User: Which surface does this 63-residue minibinder cover on its target, an Imm52 family immunity protein from Capnocytophaga?

Target, possibly a single domain: MKYAKIESISIIWGARKESIESITDKVVTSLEHLSMRFPDIFSKFYCLGNNLQSSLKQEVFINKECITNILKEKLDKEDEAFGTRIGLWNGKKEYEEQASCSAKLGSYSQYLFNNFVLDLPKNTSYTLEEIKDTIFLLNKLFIGEEIKINGETQVSF

Starting binder: MTFEEFLERIPRRFSISFSPKLRKEIKENSKSDEEAEEKIIENFKLLESGKYTLSQVLKKILK

Predicted complex (target, then binder):
Amino acid sequence: MKYAKIESISIIWGARKESIESITDKVVTSLEHLSMRFPDIFSKFYCLGNNLQSSLKQEVFINKECITNILKEKLDKEDEAFGTRIGLWNGKKEYEEQASCSAKLGSYSQYLFNNFVLDLPKNTSYTLEEIKDTIFLLNKLFIGEEIKINGETQVSF
Amino acid sequence: MTFEEFLERIPRRFSISFSPKLRKEIKENSKSDEEAEEKIIENFKLLESGKYTLSQVLKKILK
Repeated sequence: MKYAKIESISIIWGARKESIESITDKVVTSLEHLSMRFPDIFSKFYCLGNNLQSSLKQEVFINKECITNILKEKLDKEDEAFGTRIGLWNGKKEYEEQASCSAKLGSYSQYLFNNFVLDLPKNTSYTLEEIKDTIFLLNKLFIGEEIKINGETQVSF
Repeated sequence: MTFEEFLERIPRRFSISFSPKLRKEIKENSKSDEEAEEKIIENFKLLESGKYTLSQVLKKILK
């Protein structure tokens, strides 16, 4: 095993114009998987924000309506080529239990890559074998072009 | 933290990954790596405020 502890997974792809409907379906599917696979970590989702109290008031439910509204709100009003983004976390009080997932989606700008990033809690110690099906599912779902594990690009997966 | 690590890690905090094209243009439009870093930090505060779009913020960084 190259990694004894998986902390971060990034699925990355280049410019790709996608509809809000397509992006919503992919985000909902990914969050449903994360909630089912890691129920102790991802029992609830909240919007990432600058302020802890305001973030905890913004619980996000895993459904098309809730996710669509977030993605539409974050669309770049000045340049559609910059797509949208979503940032979520599990709302845990203890720092070492905190986890997040975030994505940049639908961008066809030459300035940005699209991505889906999963950050696991500091107090977990998943091996590659324990998490590889999640990586494979996310990569297939987003049609990823590059995978990073703990910040390191994988040459084969 | 090196400049290349900065360009990788700081935008990630905002769910943003800079392409090689953008990284090159940032460097070309800055007197130094330190100036580039300062511009990114200051203008991403504007993104955090909610008053500016990402495209507007990137235009400011590339000035």

Advisor: It covers a face of target strands, including R85 and K104, a loop carrying Y111, L112 and F113, and an acidic stretch from D76 to D79 beside F82. All structures and outcomes here come from computational predictions of the interface, not from measurements.

User: The starting design is the current lead. Its F18 grazes the target's Y111 loop, S55 hydrogen-bonds to target D76 and touches F82, and L62 rests on target Y111. Is the F18L/S55I/L62F mutant worse at binding?

Advisor: Yes, it is predicted to be far worse. No reliable bound arrangement emerges, so contacts cannot explain why, although isoleucine does lack serine's hydrogen-bonding hydroxyl.

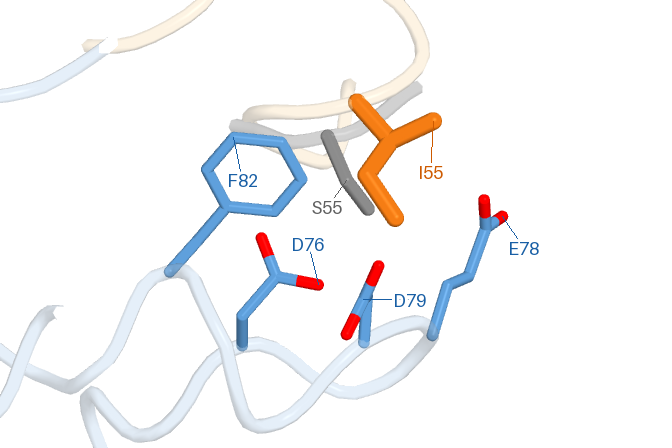
S55I, with the old side chain gray, the new one orange, and target D76, E78, D79 and F82 blue. Dashes in these pictures mark polar contacts in a single prediction; the discussion ignores those that don't recur across predictions.

User: Binder L58 leans on target F82, while F18 and L62 lie by target Y111. Assuming F18W/L58V/L62E were built, would it beat the current lead?

Advisor: Probably not; it is predicted to fall short. V58 reaches target F82, Y111 and L112, and E62 hydrogen-bonds to Y111, but W18 makes little contact and binder S15 loses its bond to target S102. The added bulk or charge may outweigh the gains.

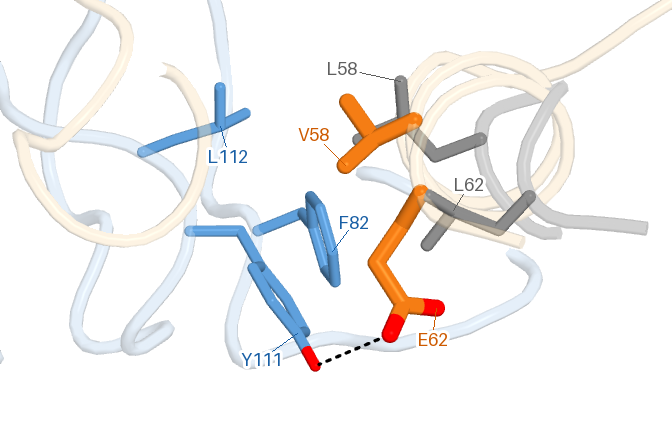
L58V and L62E beside target F82, Y111 and L112.

User: Binder L47 only brushes target R85, and L58 touches target F82. After L47F/L58V, how well does this binder bind?

Advisor: Better than before, by prediction, and this becomes the current lead. F47 lies against target R85, while V58 meets target F82, Y111 and L112. An aromatic face suits arginine's flat end, and valine may fit the hydrophobic patch more neatly. Either could be responsible.

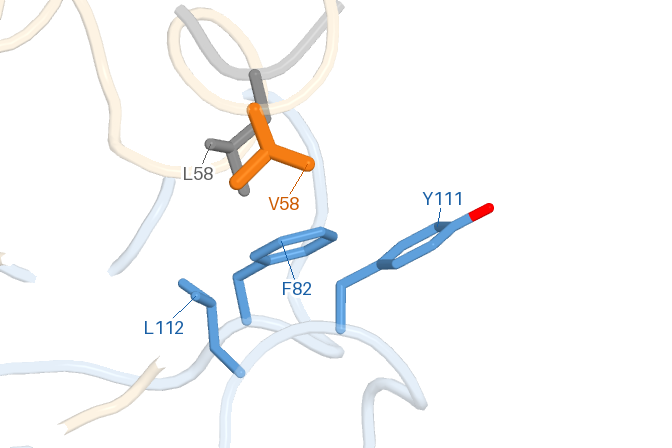
L58V with target F82, Y111 and L112.

User: Binder S17 touches target L112 and hydrogen-bonds to N115 and the F113 backbone; binder E25 bonds to target Y111. True or false: S17I/E25G strengthens binding.

Advisor: False; predicted binding gets weaker. I17 keeps the backbone bond and touches target K104 and L112 through N115, but G25 has no lasting contact. Glycine removes the bond to tyrosine and may loosen the binder's second helix.

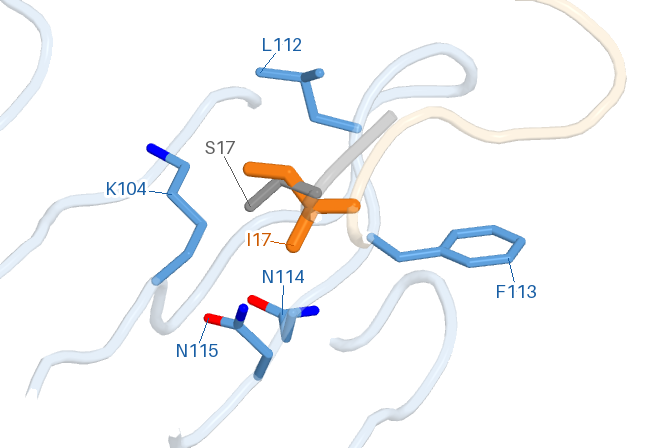
S17I among target K104, L112, F113, N114 and N115.

User: Binder K21 lies along target Q110 and Y111, and V58 sits in the hydrophobic patch. Any binding benefit from K21R/V58S?

Advisor: None. It is a large predicted liability. R21 adds a hydrogen bond to target Q110, but S58 retains only target F82. A small polar side chain probably leaves the patch poorly covered.

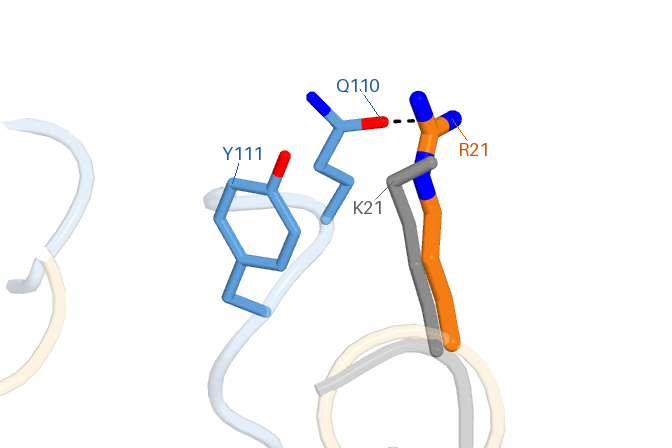
K21R beside target Q110 and Y111.

User: Binder F18 now touches target L112, K21 meets target Q110 and Y111, and S55 bonds to target D76. Is F18W/K21F/S55K a stronger or weaker binder than the current lead?

Advisor: Much weaker, as modelled. The new aromatics keep the same partners, while K55 trades the side-chain bond to target D76 for a salt bridge with D79. The binder shifts and its E25 loses the bond to target Y111, suggesting that the larger residues fit the original position poorly.

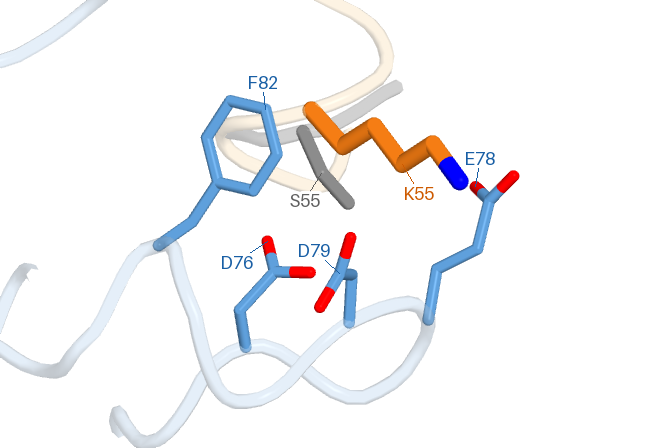
S55K near target D76, E78, D79 and F82.

User: With binder F18 on target L112 and E25 bonded to target Y111, is F18S/E25D worse at binding than the current lead?

Advisor: Yes, the prediction is worse. D25 preserves the hydrogen bond, but S18 leaves target L112 and merely skims Y111. Losing the hydrophobic ring is a plausible cause.

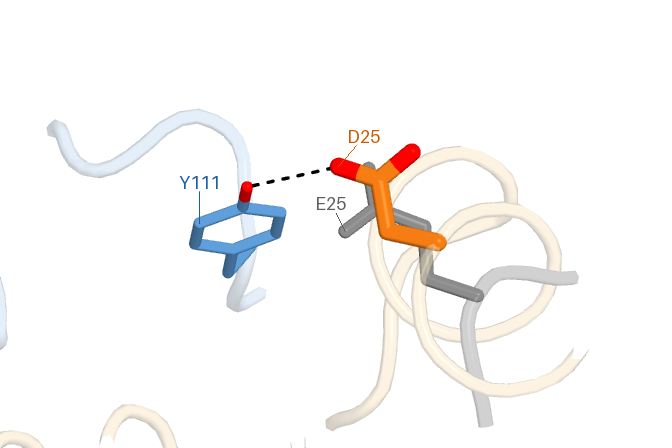
E25D beside target Y111.

User: Binder S15 has no stable contact, while S19 hydrogen-bonds to the backbone of target Q110 and Y111 and touches F113. After S15T/S19T, how well does it bind?

Advisor: It is expected to bind better, so both mutations join the current lead. T19 keeps those bonds and also touches target L112, probably because threonine adds a methyl group without surrendering the hydroxyl. T15 still lacks a steady partner, but binder R13 and S17 gain bonds to target K104, so the credit cannot be divided.

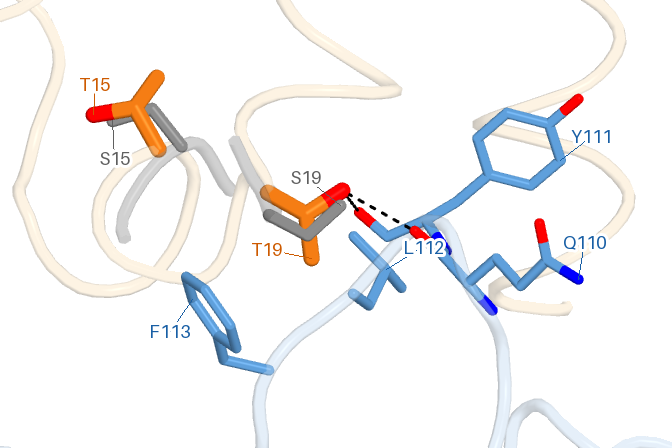
S19T and S15T with target Q110, Y111, L112 and F113.

User: Binder F18 touches target L112, and F47 now lies against target R85 and K104. Assuming F18D/F47L were built, would it beat the current lead?

Advisor: Probably not; it is computed to fall far short. D18 touches target F113 instead, and L47 scarcely reaches target R85. Removing both rings likely costs packing, and aspartate puts a charge among hydrophobic neighbors.

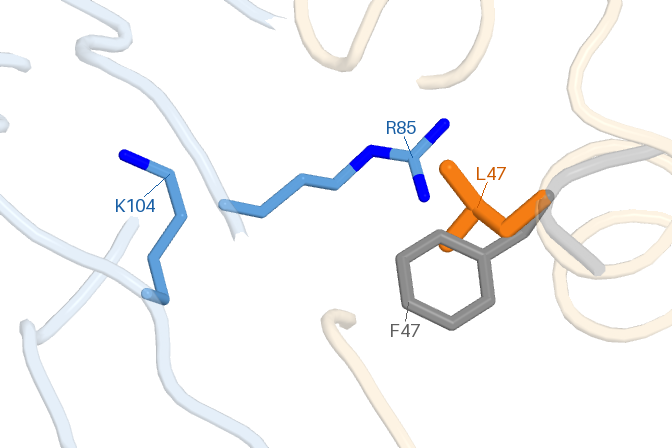
F47L beside target R85 and K104.

User: Binder V58 meets target F82, Y111 and L112, and L62 also rests on that tyrosine. True or false: V58L/L62Y strengthens binding.

Advisor: False; modelled binding gets much weaker. L58 retains only target F82, Y62 finds no steady partner, and the binder shifts. This face of its fourth helix may have little room for larger residues.

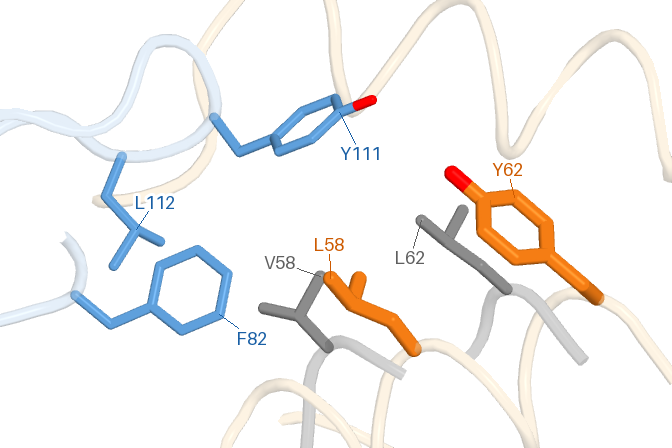
V58L and L62Y with target F82, Y111 and L112.

User: Binder E48 grazes target G49 and N50, and binder G50 makes a backbone hydrogen bond to target K74. Any binding benefit from E48Y/G50Q?

Advisor: None; it is a predicted liability. Y48 makes only glancing contact and Q50 keeps the bond, while binder K45 loses its bond to target N50. The binder loop may prefer glycine's flexibility, though the contacts settle little.

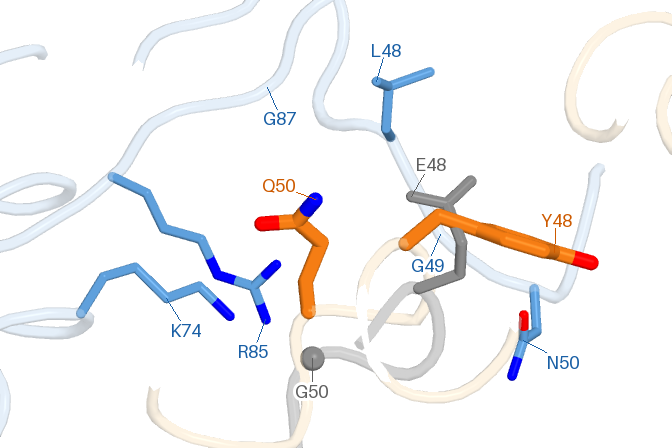
G50Q and E48Y near target L48, G49, N50, K74, R85 and G87.

User: Binder S17 hydrogen-bonds to target K104 and F113, and T53 to target D76. Is S17V/T53F stronger or weaker than the current lead?

Advisor: Weaker, by prediction. V17 keeps the backbone pairing with target F113 but loses K104, and F53 rests on target D76 and K77 without a hydrogen bond. Both mutations remove a hydroxyl, and a ring seems a poor partner for aspartate.

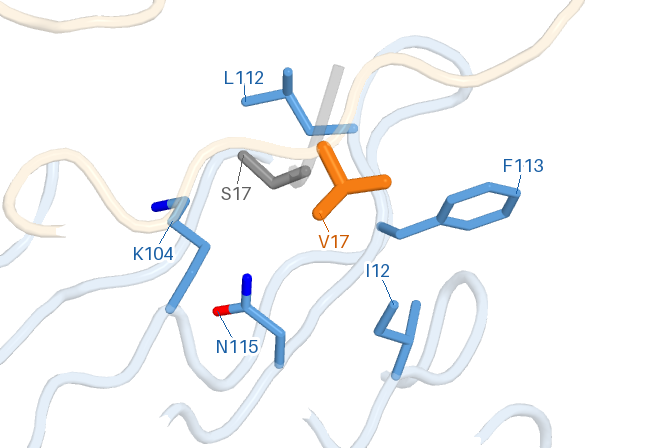
S17V among target I12, K104, L112, F113 and N115.

User: Binder R13 touches target S102 and bonds through its backbone to target K104; K45 bonds likewise to target N50. Is R13K/K45R worse at binding than the current lead?

Advisor: Yes, it is computed to be worse. K13 keeps its backbone bond but leaves target S102, and R45 has no lasting contact. The charges are preserved, so side-chain shape probably matters.

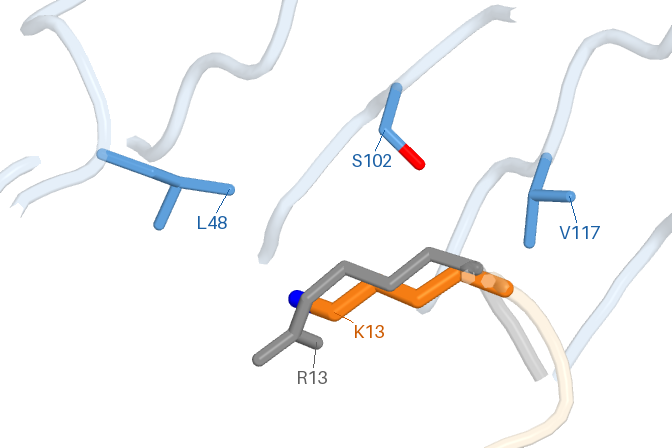
R13K with target L48, S102 and V117.

User: Binder K21 lies along target Q110 and Y111, and the Y52 backbone bonds to target R85. Assuming K21L/Y52S were built, would it beat the current lead?

Advisor: Probably not; its predicted binding falls short. Both new residues keep those same contacts, which leaves the decline unexplained.

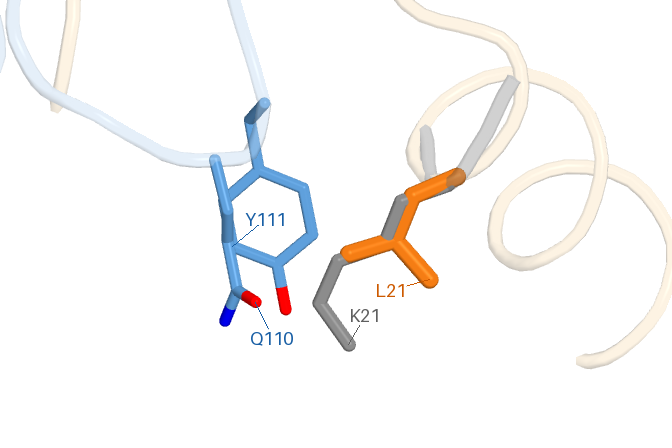
K21L beside target Q110 and Y111.

User: Binder R12 skims target S8 and G151, S49 brushes target N50, and L62 rests on target Y111. After R12H/S49P/L62R, how well does it bind?

Advisor: Much less well, as modelled. H12 touches target G151 and P49 touches target L48, but R62 leaves target Y111, and bonds to target K104 disappear. Proline may distort the third helix, while arginine is a poor substitute for a hydrophobic contact.

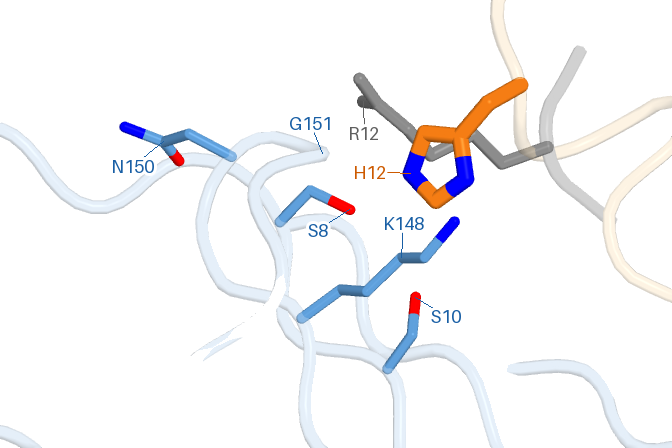
R12H near target S8, S10, K148, N150 and G151.

User: Binder S17 bonds to target K104, K21 meets target Q110 and Y111, and L54 nestles among target F82, R85, K104 and L112. True or false: S17Y/K21E/L54Q strengthens binding.

Advisor: False; binding is predicted to weaken greatly. Y17 loses target K104 and E21 hardly reaches its partners. Q54 hydrogen-bonds to target K104 but gives up F82 and R85, so the polar gain may not repay the lost packing.

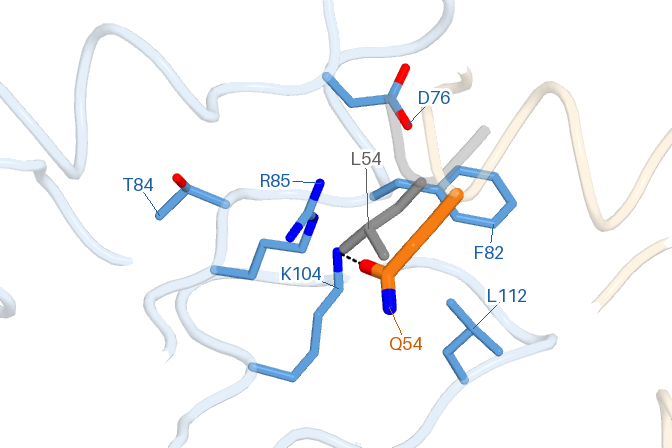
L54Q among target D76, F82, T84, R85, K104 and L112.

User: Binder S55 holds target D76 through both backbone and side chain, and L62 touches target Y111. Any binding benefit from S55K/L62F?

Advisor: None; the computed penalty is large. K55 forms a salt bridge with target D79, but binder positions 54 and 55 both lose their bonds to target D76, and F62 has no stable contact. The charge pair apparently cannot offset those losses.

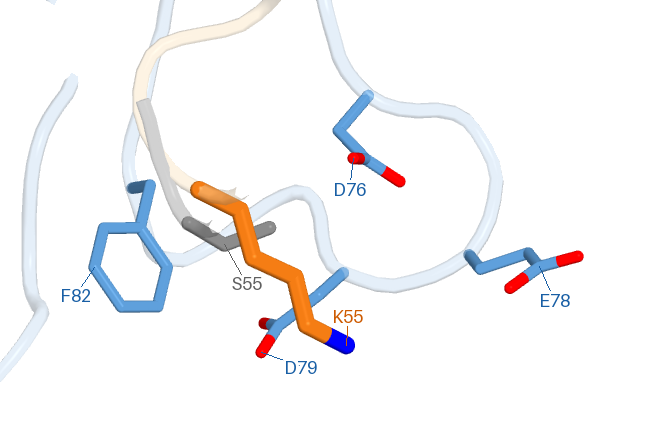
S55K with target D76, E78, D79 and F82.

User: Binder F18 rests on target L112, and F47 on target R85 and K104. Is F18L/F47E stronger or weaker than the current lead?

Advisor: Far weaker, by prediction. E47 forms salt bridges with both basic residues, while L18 only grazes the target loop. Exposed salt bridges may be worth less than aromatic packing, though either lost ring could be the cause.

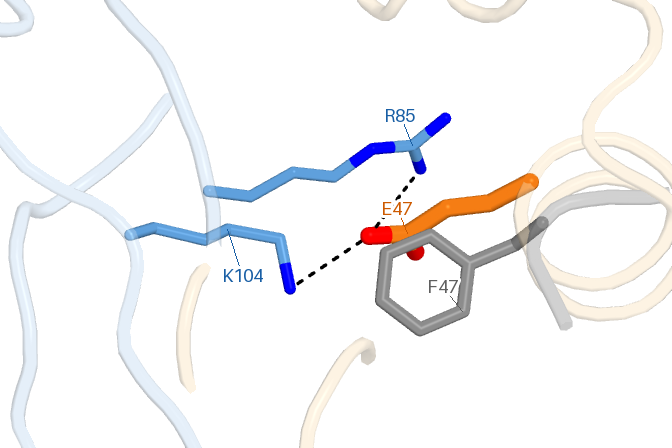
F47E beside target R85 and K104.

User: Binder S17 bonds to target K104 and F113, the Y52 backbone bonds to target R85, and K60 has no steady contact. Is S17V/Y52L/K60E worse at binding than the current lead?

Advisor: No, it is predicted to be better and becomes the current lead. V17 holds target F113, while L52 and E60 have no lasting target contact. Elsewhere, binder E8 gains a salt bridge with target K148, R12 bonds to target S8, and T15 touches target S102. The benefit may be indirect, and since S17V also appears in a weaker mutant, it cannot take the credit alone.

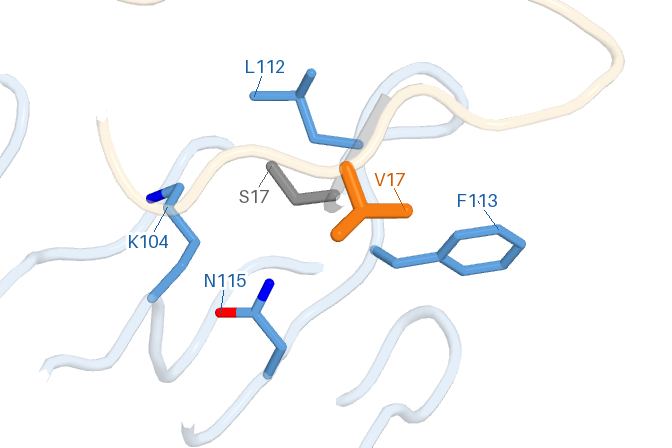
S17V with target K104, L112, F113 and N115.

User: Which design is best overall?

Advisor: That one, carrying S15T, S17V, S19T, L47F, Y52L, L58V and K60E. Its interface is confidently modelled, and its predicted binding is far better than at the start.

Final binder: MTFEEFLERIPRRFTIVFTPKLRKEIKENSKSDEEAEEKIIENFKLFESGKLTLSQVVKEILK

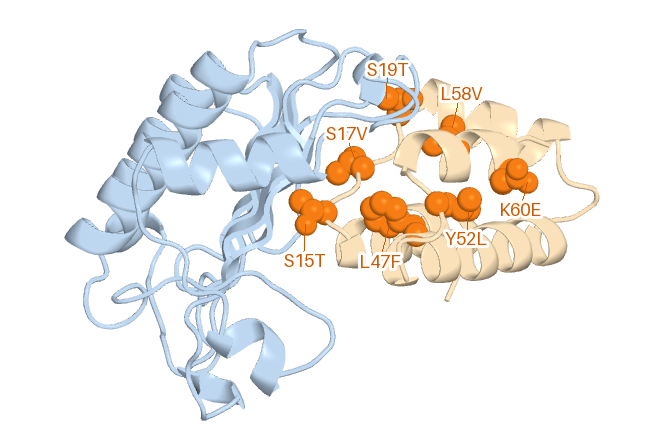
The final complex, with the target pale blue, the binder pale orange and the mutated side chains as orange spheres.

User: What does this target want from a binder?

Advisor: The predictions favor backbone pairing of binder positions 17 and 19 with target F113 and Y111, with a small hydroxyl-bearing residue such as threonine at 19. Around target Y111, they favor binder K21, L22, a hydrogen-bonding E25 and L62, with compact V58 spanning to target F82. Phenylalanine suits binder 18 against target L112 and binder 47 against target R85, and leucine suits 54 against target K104 and L112. Binder T53 and S55 supply hydroxyls for target D76, while E8 and R12 pair with target K148 and D119.

They disfavor mutants that replace binder F18 or L62, enlarge 55, make 54 or 58 polar, or trade the ring at 47 for a charge. Because the mutations come in groups, each of these preferences is an inference.